The target is an HMA domain-containing protein from Cytophagales.

Target sequence: MDKQIKFKTNVKCGACVAGITPAMDNLKAKHWEVDLTSPDRILTVQGEIKPEEIKAALDRSGYKGESI

Starting antibody Fv, numbered sequentially along each chain: VH: QVQLLESGGKLVKPGGSLRLSCAASGFTGSSIGDIWIRQAPGKGLEWISYINKDGSYTIYADSLMGRFTISRDNAKNSLYLQMNSLRTEDTAVYYCARDDLYYNSNSGPSPYSRHWGQGTLVTVSS VL: DIVMTQSPLSLPVTPGEPASISCRSSQSDDDGDGVDELEWYLQKPGQSPQLLIYLASRRASGVPDRFSGSGSGTDFTLKISRVEAEDAGVYYCMQYDDLRMTFGGGTKVEIK

Folding the sequences together gives this model.
């Protein structure tokens, strides 16, 4: 199965997802998505991506996240 | 090309019910979900409701007091608004809108966009 | 509940002149890291609203660079560096509260 990493985030809306998209796309993950209906705004990333790279992408976009 | 088209607006008496439809076409990108927004004649914009892409999560403006229900049929690419117990204050043009997280223009990656239909007029009057 | 207050209500502008529209929110929607979920919309006469600015300062696709958004917290500004005739219409700010949306009352820009 594909490896996946989940992050709690403060991404709050559709426009916020667009805000992180440039940095997240640069990770070259197989797939990523945010569940805005979850209380923790869960970001899921699939592929060989280090948690540190995901956190850096969120930070560059002005958002916060923690690996779970 | 992307398009949203509302239909079903008409004259209804107070206390009546009406169902609006929104037909979507041409969308190939990702979306978080769909919304209904209304605009009373000569007034501003008022958000009504949100539904996520698989229809499992809905929210409503508190001012509706449970009288409206948003739904979708993804097989038909359609969004609906069921309006019950209509009041004269519900008179408005009703718009549907959908975000497009990967909207693409002619010359490279595009940022975010939100697409709106042209609106359908609901008149609630005696 | 969030209340969005726009000023001015009406703004007559001479073509080629700058315009500035203010939007004040009754409460901040950011989480203390400076990300503001504020949008600006233009509704031209007889048309549906169109997105101009998202995240307070980012231009939506196809929006000319004469439009700029700024501000943070509860105070936001839309500026048009050189107003053109096609810019006439009603401008709305909007702020998210979670997935809920609250619009301002609108600012009517008229070309003199």
């Amino acid at each position: 199965m594909d490896k996946q990493i989940k992050f709690k985030t403060n991404v709050k809306c559709g426009a916020c997802v667009a805000g992180i998209t440039p940095a997240m796309d640069n990770l070259k993950a197989k797939h990523w998505e945010v569940d805005l209906t979850s209380p923790d705004r869960i970001l899921t990333v699939q592929g060989e991506i280090k948690p540190e790279e995901i956190k850096a992408a969120l930070d560059r976009s002005g958002y916060k996240g923690e690996s779970i | 090309q992307v398009q949203l088209l509302e239909s079903g607006g008409k004259l209804v008496k107070p206390g009546g019910s009406l169902r609006l439809s929104c037909a979507a076409s041409g969308f190939t990108g990702s979306s978080i979900g769909d919304i209904w927004i209304r605009q009373a004649p000569g007034k501003g914009l008022e958000w009504i409701s949100y539904i996520n892409k698989d229809g499992s999560y809905t929210i409503y403006a508190d001012s509706l007091m449970g009288r409206f229900t948003i739904s979708r049929d993804n097989a038909k690419n359609s969004l609906y608004l069921q309006m019950n117990s209509l009041r004269t204050e519900d008179t408005a043009v009703y718009y549907c809108a959908r975000d497009d997280l990967y909207y693409n223009s002619n010359s490279g990656p595009s940022p975010y966009s939100r697409h709106w239909g042209q609106g359908t007029l609901v008149t609630v009057s005696s | 509940d969030i209340v969005m207050t726009q000023s001015p209500l009406s703004l007559p502008v001479t073509p080629g002149e700058p315009a500035s529209i203010s939007c004040r929110s009754s409460q901040s929607d950011d989480d203390g890291d400076g990300v503001d979920e504020l949008e600006w919309y233009l509704q031209k006469p007889g048309q549906s609203p169109q997105l101009l600015i998202y995240l307070a300062s980012r231009r939506a696709s196809g929006v000319p660079d004469r439009f700029s958004g700024s501000g943070s917290g509860t105070d936001f500004t839309l500026k048009i560096s050189r107003v053109e005739a096609e810019d006439a219409g009603v401008y709305y700010c909007m702020q998210y509260d979670d997935l809920r949306m609250t619009f301002g009352g609108g600012t009517k820009v008229e070309i003199k």

None of these binders was made or assayed, so all structures and binding effects are computed predictions.

## Variant 1

Heavy Tyr112 to Glu in CDR-H3, together with light Leu99 to Asp in CDR-L3, reduces predicted binding. In the starting design, the tyrosine lies against target Gly14, Ala15 and Ala18, and the leucine against target Leu36. The variant cannot be placed reliably. Both substitutions bring carboxylates to nonpolar surfaces, a likely cost, though their effects are not separated. The starting design remains the running best.

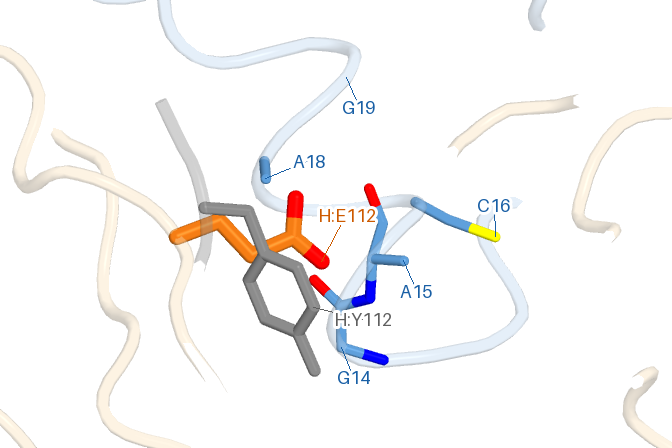
Heavy Tyr112 to Glu, laid onto the earlier pose near target Gly14, Ala15 and Ala18, with the old side chain gray, the new one orange and target residues blue. Each close-up shows one of several predicted models, with close polar atoms joined by dashes; the text goes by what most predictions agree on, which may be fewer bonds.

## Variant 2

With heavy Tyr102 to Ser in CDR-H3, predicted binding is essentially unchanged. Neither side chain keeps a contact with the target, which suggests that the ring adds little here. The substitution is not kept.

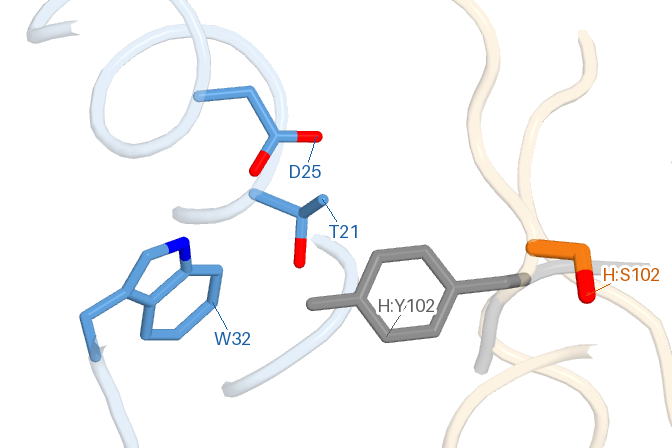
Heavy Tyr102 to Ser, with target Thr21, Asp25 and Trp32.

## Variant 3

Heavy Leu101 to Ile and heavy Tyr102 to Phe, both in CDR-H3, rank about level with the running best. Leucine touches target Gly14 and Val17, whereas isoleucine touches Val17 and Ala18 of the same helix, apparently an even exchange of nonpolar contacts. Heavy position 102 still makes no lasting contact. Neither substitution is retained.

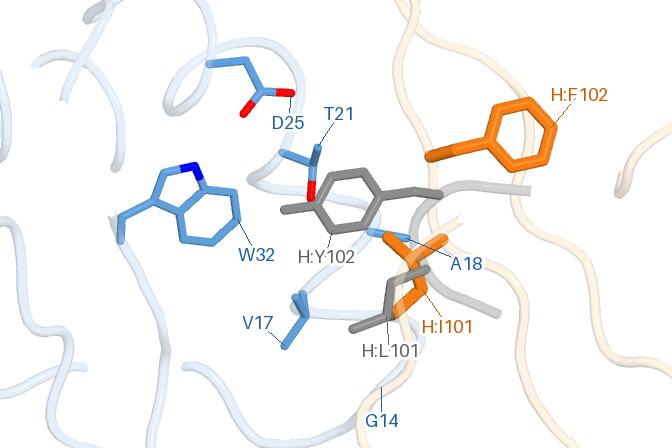
Heavy Leu101 to Ile and Tyr102 to Phe, with target Gly14, Val17, Ala18 and Thr21.

## Variant 4

Predicted affinity falls with light Leu55 to Tyr in CDR-L2. The leucine rests on target Ala15 and Cys16, and the tyrosine variant yields no dependable model of the complex. The larger, rigid ring may not fit so close to the helix. Leucine stays.

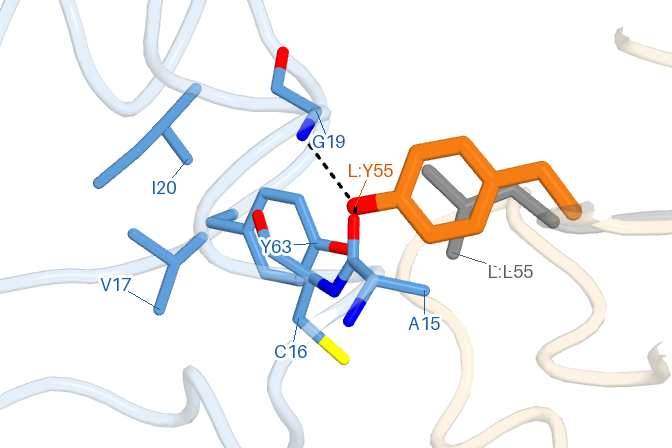
Light Leu55 to Tyr, near target Ala15, Cys16 and Tyr63.

## Variant 5

Heavy Ile32 to Tyr in CDR-H1, combined with heavy Ser110 to Asp in CDR-H3, improves predicted binding. Isoleucine reaches only target Leu36, while tyrosine spans Gly14, Val17 and Leu36, covering more nonpolar surface. Heavy position 110 has no stable contact before or after. The ring offers the visible explanation, but the aspartate may also contribute. Both enter the running best.

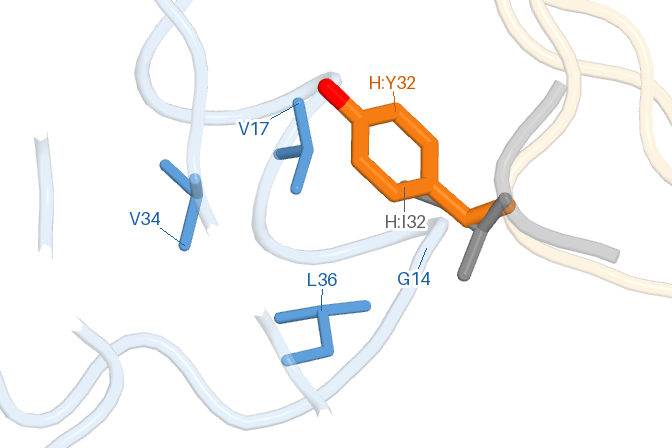
Heavy Ile32 to Tyr, with target Gly14, Val17, Val34 and Leu36.

## Variant 6

The variant carrying heavy Tyr32 to Lys and heavy Leu101 to Phe ranks far lower. The original residues together cover target Gly14, Val17, Ala18 and Leu36, and no reliable pose emerges once they are replaced. A charge on this hydrophobic patch, crowding by phenylalanine, or both could be responsible. The pair is discarded.

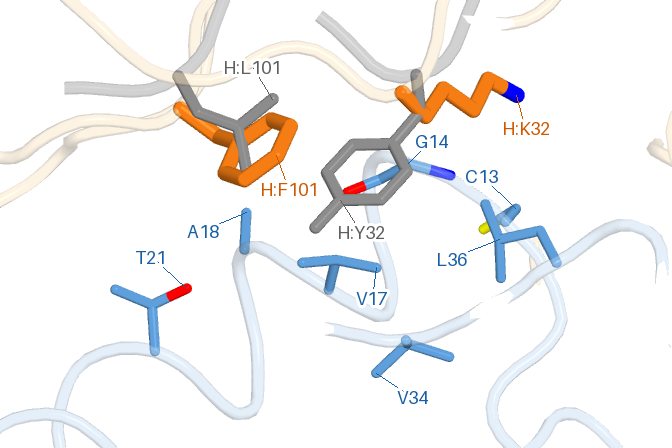
Heavy Tyr32 to Lys and Leu101 to Phe, near target Gly14, Val17, Ala18 and Leu36.

## Variant 7

Predicted affinity rises with heavy Tyr103 to Ile in CDR-H3. The tyrosine has no persistent contact, whereas isoleucine meets target Trp32. Neighboring heavy Asn104 gains hydrogen bonds to target Asp25 and His31, although light Leu55 loses target Cys16. The smaller, branched side chain may let the loop settle against the target. This variant becomes the running best.

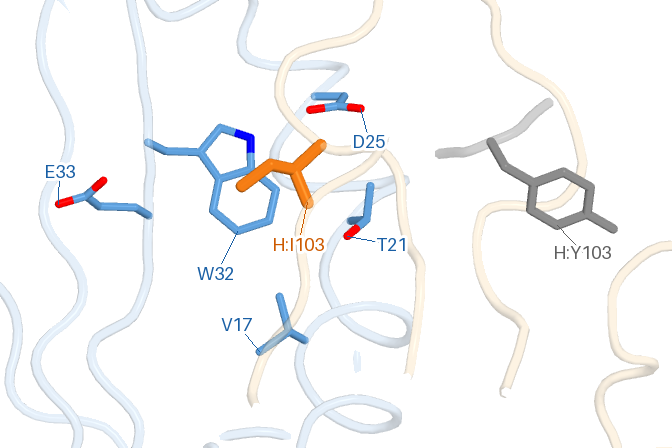
Heavy Tyr103 to Ile, with the old binder laid onto the new pose, near target Thr21, Asp25 and Trp32.

## Variant 8

Heavy Asp110 to Ser, paired with light Gly32 to Trp in CDR-L1, ranks worse. The glycine's backbone hydrogen bond to target Lys64 gives way to tryptophan packing against target Asn10. The binder shifts, and contacts of heavy Asn104 with target Trp32 and light Val35 with target Gly62 disappear. Heavy position 110 stays out of contact, and the loss cannot be assigned to either substitution. Neither is carried forward.

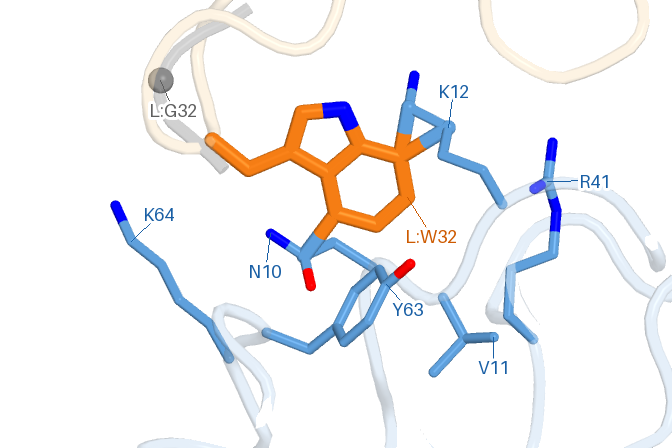
Light Gly32 to Trp, with target Asn10, Lys12 and Lys64.

## Variant 9

Three CDR-H3 substitutions, heavy Asp99 to Leu, Ile103 to Tyr and Asn106 to Gly, sharply reduce predicted binding. Heavy positions 99 and 106 lose marginal contacts with target Gly14 and Lys28, respectively. In a shifted pose, heavy Tyr103 leaves target Trp32 and takes over Gly14, Val17 and Leu36, the patch that heavy Tyr32 now vacates. New polar contacts, including a salt bridge from heavy Lys53 to target Asp35, apparently fail to compensate for the rearrangement. The running best stands.

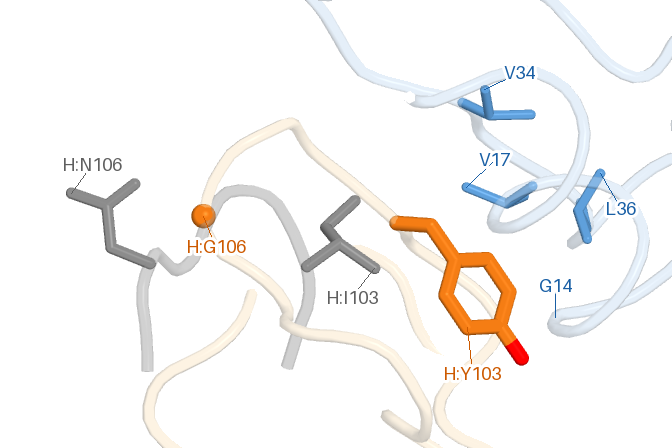
Heavy Ile103 to Tyr and Asn106 to Gly, with the old binder laid onto the new pose, near target Gly14, Val17, Val34 and Leu36.

## Variant 10

Combining heavy Asp110 to Ser with light Tyr96 to Trp in CDR-L3 lowers predicted affinity. Either ring lies against target Cys13, and the serine only grazes target Thr21 and Asp25. Light Asp31 gains a salt bridge to target Lys12 and light Leu99 meets target Leu36, but heavy Asn104 loses its hydrogen bonds to target His31 and Trp32. Variant 8 also removes heavy Asp110 and loses heavy Asn104 contact, so the aspartate may support the loop indirectly. The pair is dropped.

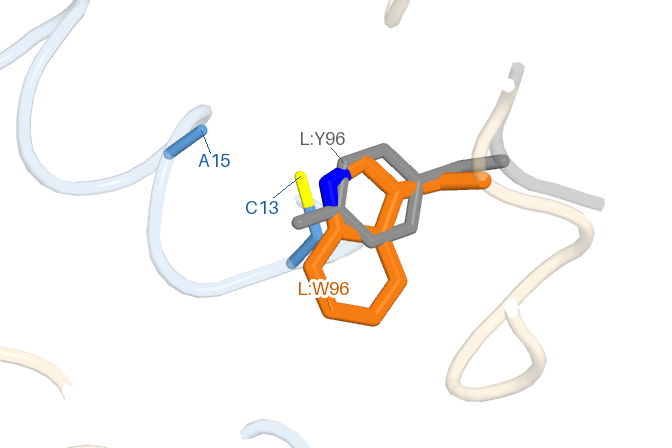
Light Tyr96 to Trp, with target Cys13 and Ala15.

## Variant 11

Light Leu55 to Val ranks lower than the running best. Leucine sits against target Ala15, while the shorter valine only brushes Ala15 and Tyr63, and a new contact between light Tyr54 and target Ala18 does not appear to make up for it. Together with variant 4, this suggests a site sized for leucine, which is retained.

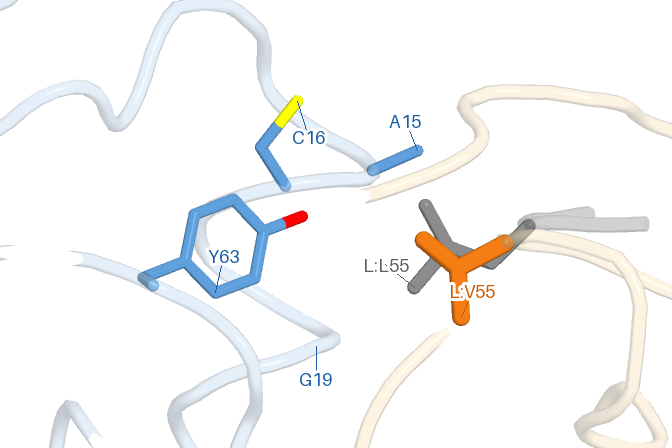
Light Leu55 to Val, with target Ala15, Cys16 and Tyr63.

## Variant 12

Light Asp33 to Lys in CDR-L1 leaves predicted binding about the same. A salt bridge to target Lys12 is replaced by a glancing contact with target Gly62. Tolerance of this charge reversal suggests that the bridge contributes little, as is common for exposed ion pairs. Aspartate stays.

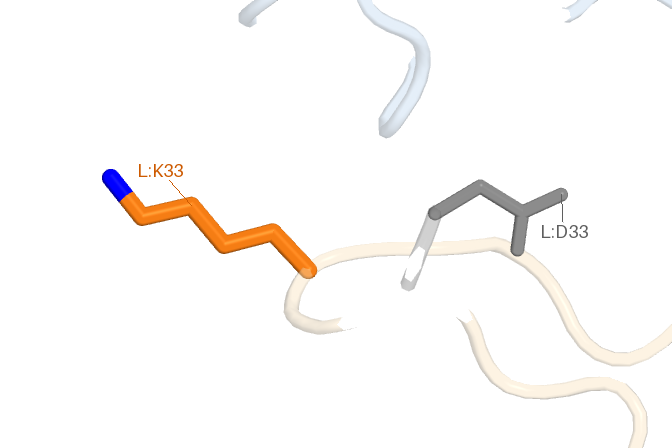
Light Asp33 to Lys, with the old binder laid onto the new pose and no target residue near enough to draw.

## Variant 13

Predicted binding improves with light Gly32 to Trp, Gly34 to Met and Glu37 to Asn, all in CDR-L1. Where glycine offers a backbone hydrogen bond to target Lys64, tryptophan spreads across target Lys8, Thr9, Asn10, Lys64, Gly65 and Glu66, and its backbone bonds to Asn10. The methionine only skims target Asn10, as the glycine it replaces skims Gly62. Asparagine keeps target Cys16 but gives up the glutamate's contacts with Lys12 and Cys13.

Light Asp33 gains a backbone hydrogen bond to target Lys12 and light Leu99 meets target Leu36, while heavy Asn104 loses Asp25 and His31 on the target. The tryptophan reaches much more surface than in variant 8, so the accompanying substitutions may help seat it. All three join the running best.

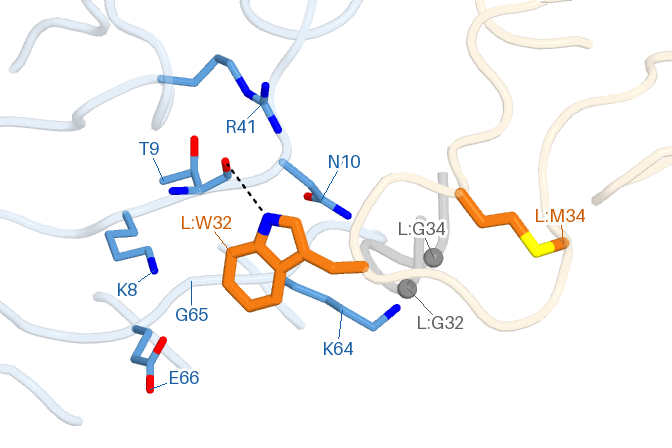
Light Gly32 to Trp and Gly34 to Met, with the old binder laid onto the new pose, near target Lys8, Asn10, Lys64 and Glu66.

## Variant 14

Heavy Arg114 to Met in CDR-H3 with light Tyr96 to Trp ranks higher. Heavy position 114 has no lasting contact in either form, and tryptophan keeps the tyrosine's contact with target Cys13. Elsewhere, heavy Pro109 gains target Pro22 and light Asp31 gains target Lys64, hinting at an indirect effect. The same tryptophan appears in the lower-ranked variant 10, so its own contribution is unresolved. Both substitutions are carried forward.

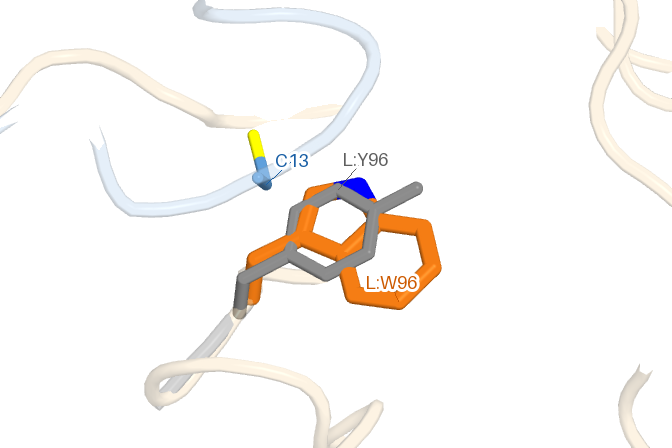
Light Tyr96 to Trp, with target Cys13.

## Variant 15

With heavy Tyr57 to Glu in CDR-H2, predicted affinity falls. Both residues touch target Thr37, but heavy Pro109 loses target Pro22 and light Val35 loses target Asn10. A flat ring may brace this edge of the interface better than a flexible, charged side chain. Tyrosine is kept.

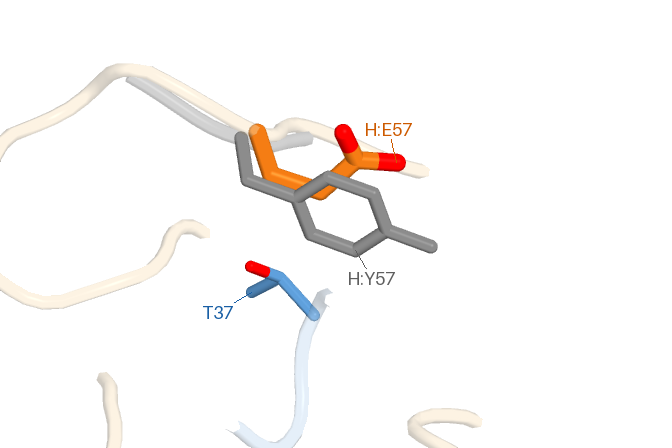
Heavy Tyr57 to Glu, with target Thr37.

## Variant 16

Heavy Pro109 to Gly in CDR-H3 and light Trp32 to Ser together reduce predicted binding. Glycine loses the proline's contact with target Pro22, and serine trades the tryptophan's broad footprint for a backbone hydrogen bond to target Lys64. Light Asp31 loses its salt bridge to that lysine, although light Asp33 gains one to target Arg41. Lost packing at either site could explain the result, and neither substitution is adopted.

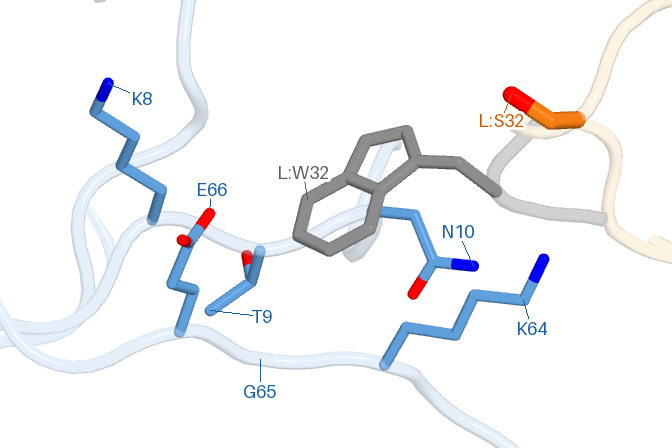
Light Trp32 to Ser, with target Lys8, Asn10, Lys64 and Glu66.

## Final design and target preferences

Variant 14 is the best overall and ranks far above the starting design, with a confidently predicted interface. It carries heavy Tyr32, Ile103, Asp110 and Met114, and light Trp32, Met34, Asn37 and Trp96.

Final sequence: VH: QVQLLESGGKLVKPGGSLRLSCAASGFTGSSYGDIWIRQAPGKGLEWISYINKDGSYTIYADSLMGRFTISRDNAKNSLYLQMNSLRTEDTAVYYCARDDLYINSNSGPDPYSMHWGQGTLVTVSS VL: DIVMTQSPLSLPVTPGEPASISCRSSQSDDDWDMVDNLEWYLQKPGQSPQLLIYLASRRASGVPDRFSGSGSGTDFTLKISRVEAEDAGVYYCMQWDDLRMTFGGGTKVEIK

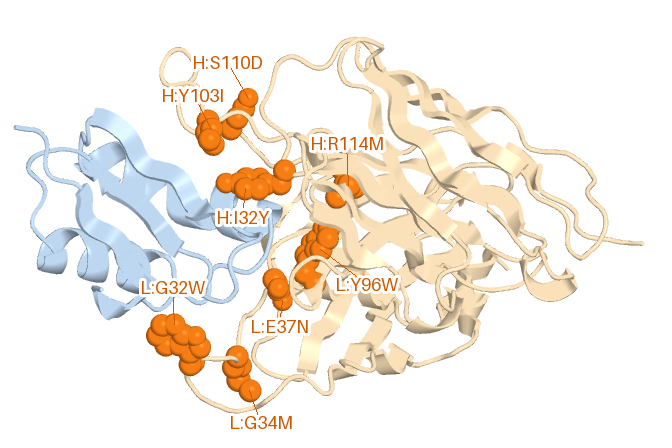
The final complex, with the target pale blue, the binder pale orange and side chains that differ from the start as orange spheres.

The predictions favor nonpolar cover over the target helix from Gly14 to Pro22 and over nearby Leu36. Aromatic heavy Tyr32 and Tyr112 share this surface with midsized aliphatic residues: heavy Leu101 (isoleucine also serves), heavy Ile103, now on target Thr21, and light Leu55 and Leu99. Heavy Pro109 meets target Pro22, heavy Tyr57 lies on Thr37, and light Trp96 on Cys13.

The target surface around Asn10 and Lys64 suits a large ring at light position 32, in the context of light Met34 and Asn37. Light Asp31 and Asp98 pair with target Lys64 and Arg41, while the charge at light position 33 and the side chain at heavy position 102 appear to matter little.

The predictions disfavor charges on the nonpolar patches, glutamate at heavy position 57, and tyrosine or valine at light position 55. They also caution against restoring heavy Tyr103 or removing heavy Asp110, although the latter is only ever changed alongside another residue.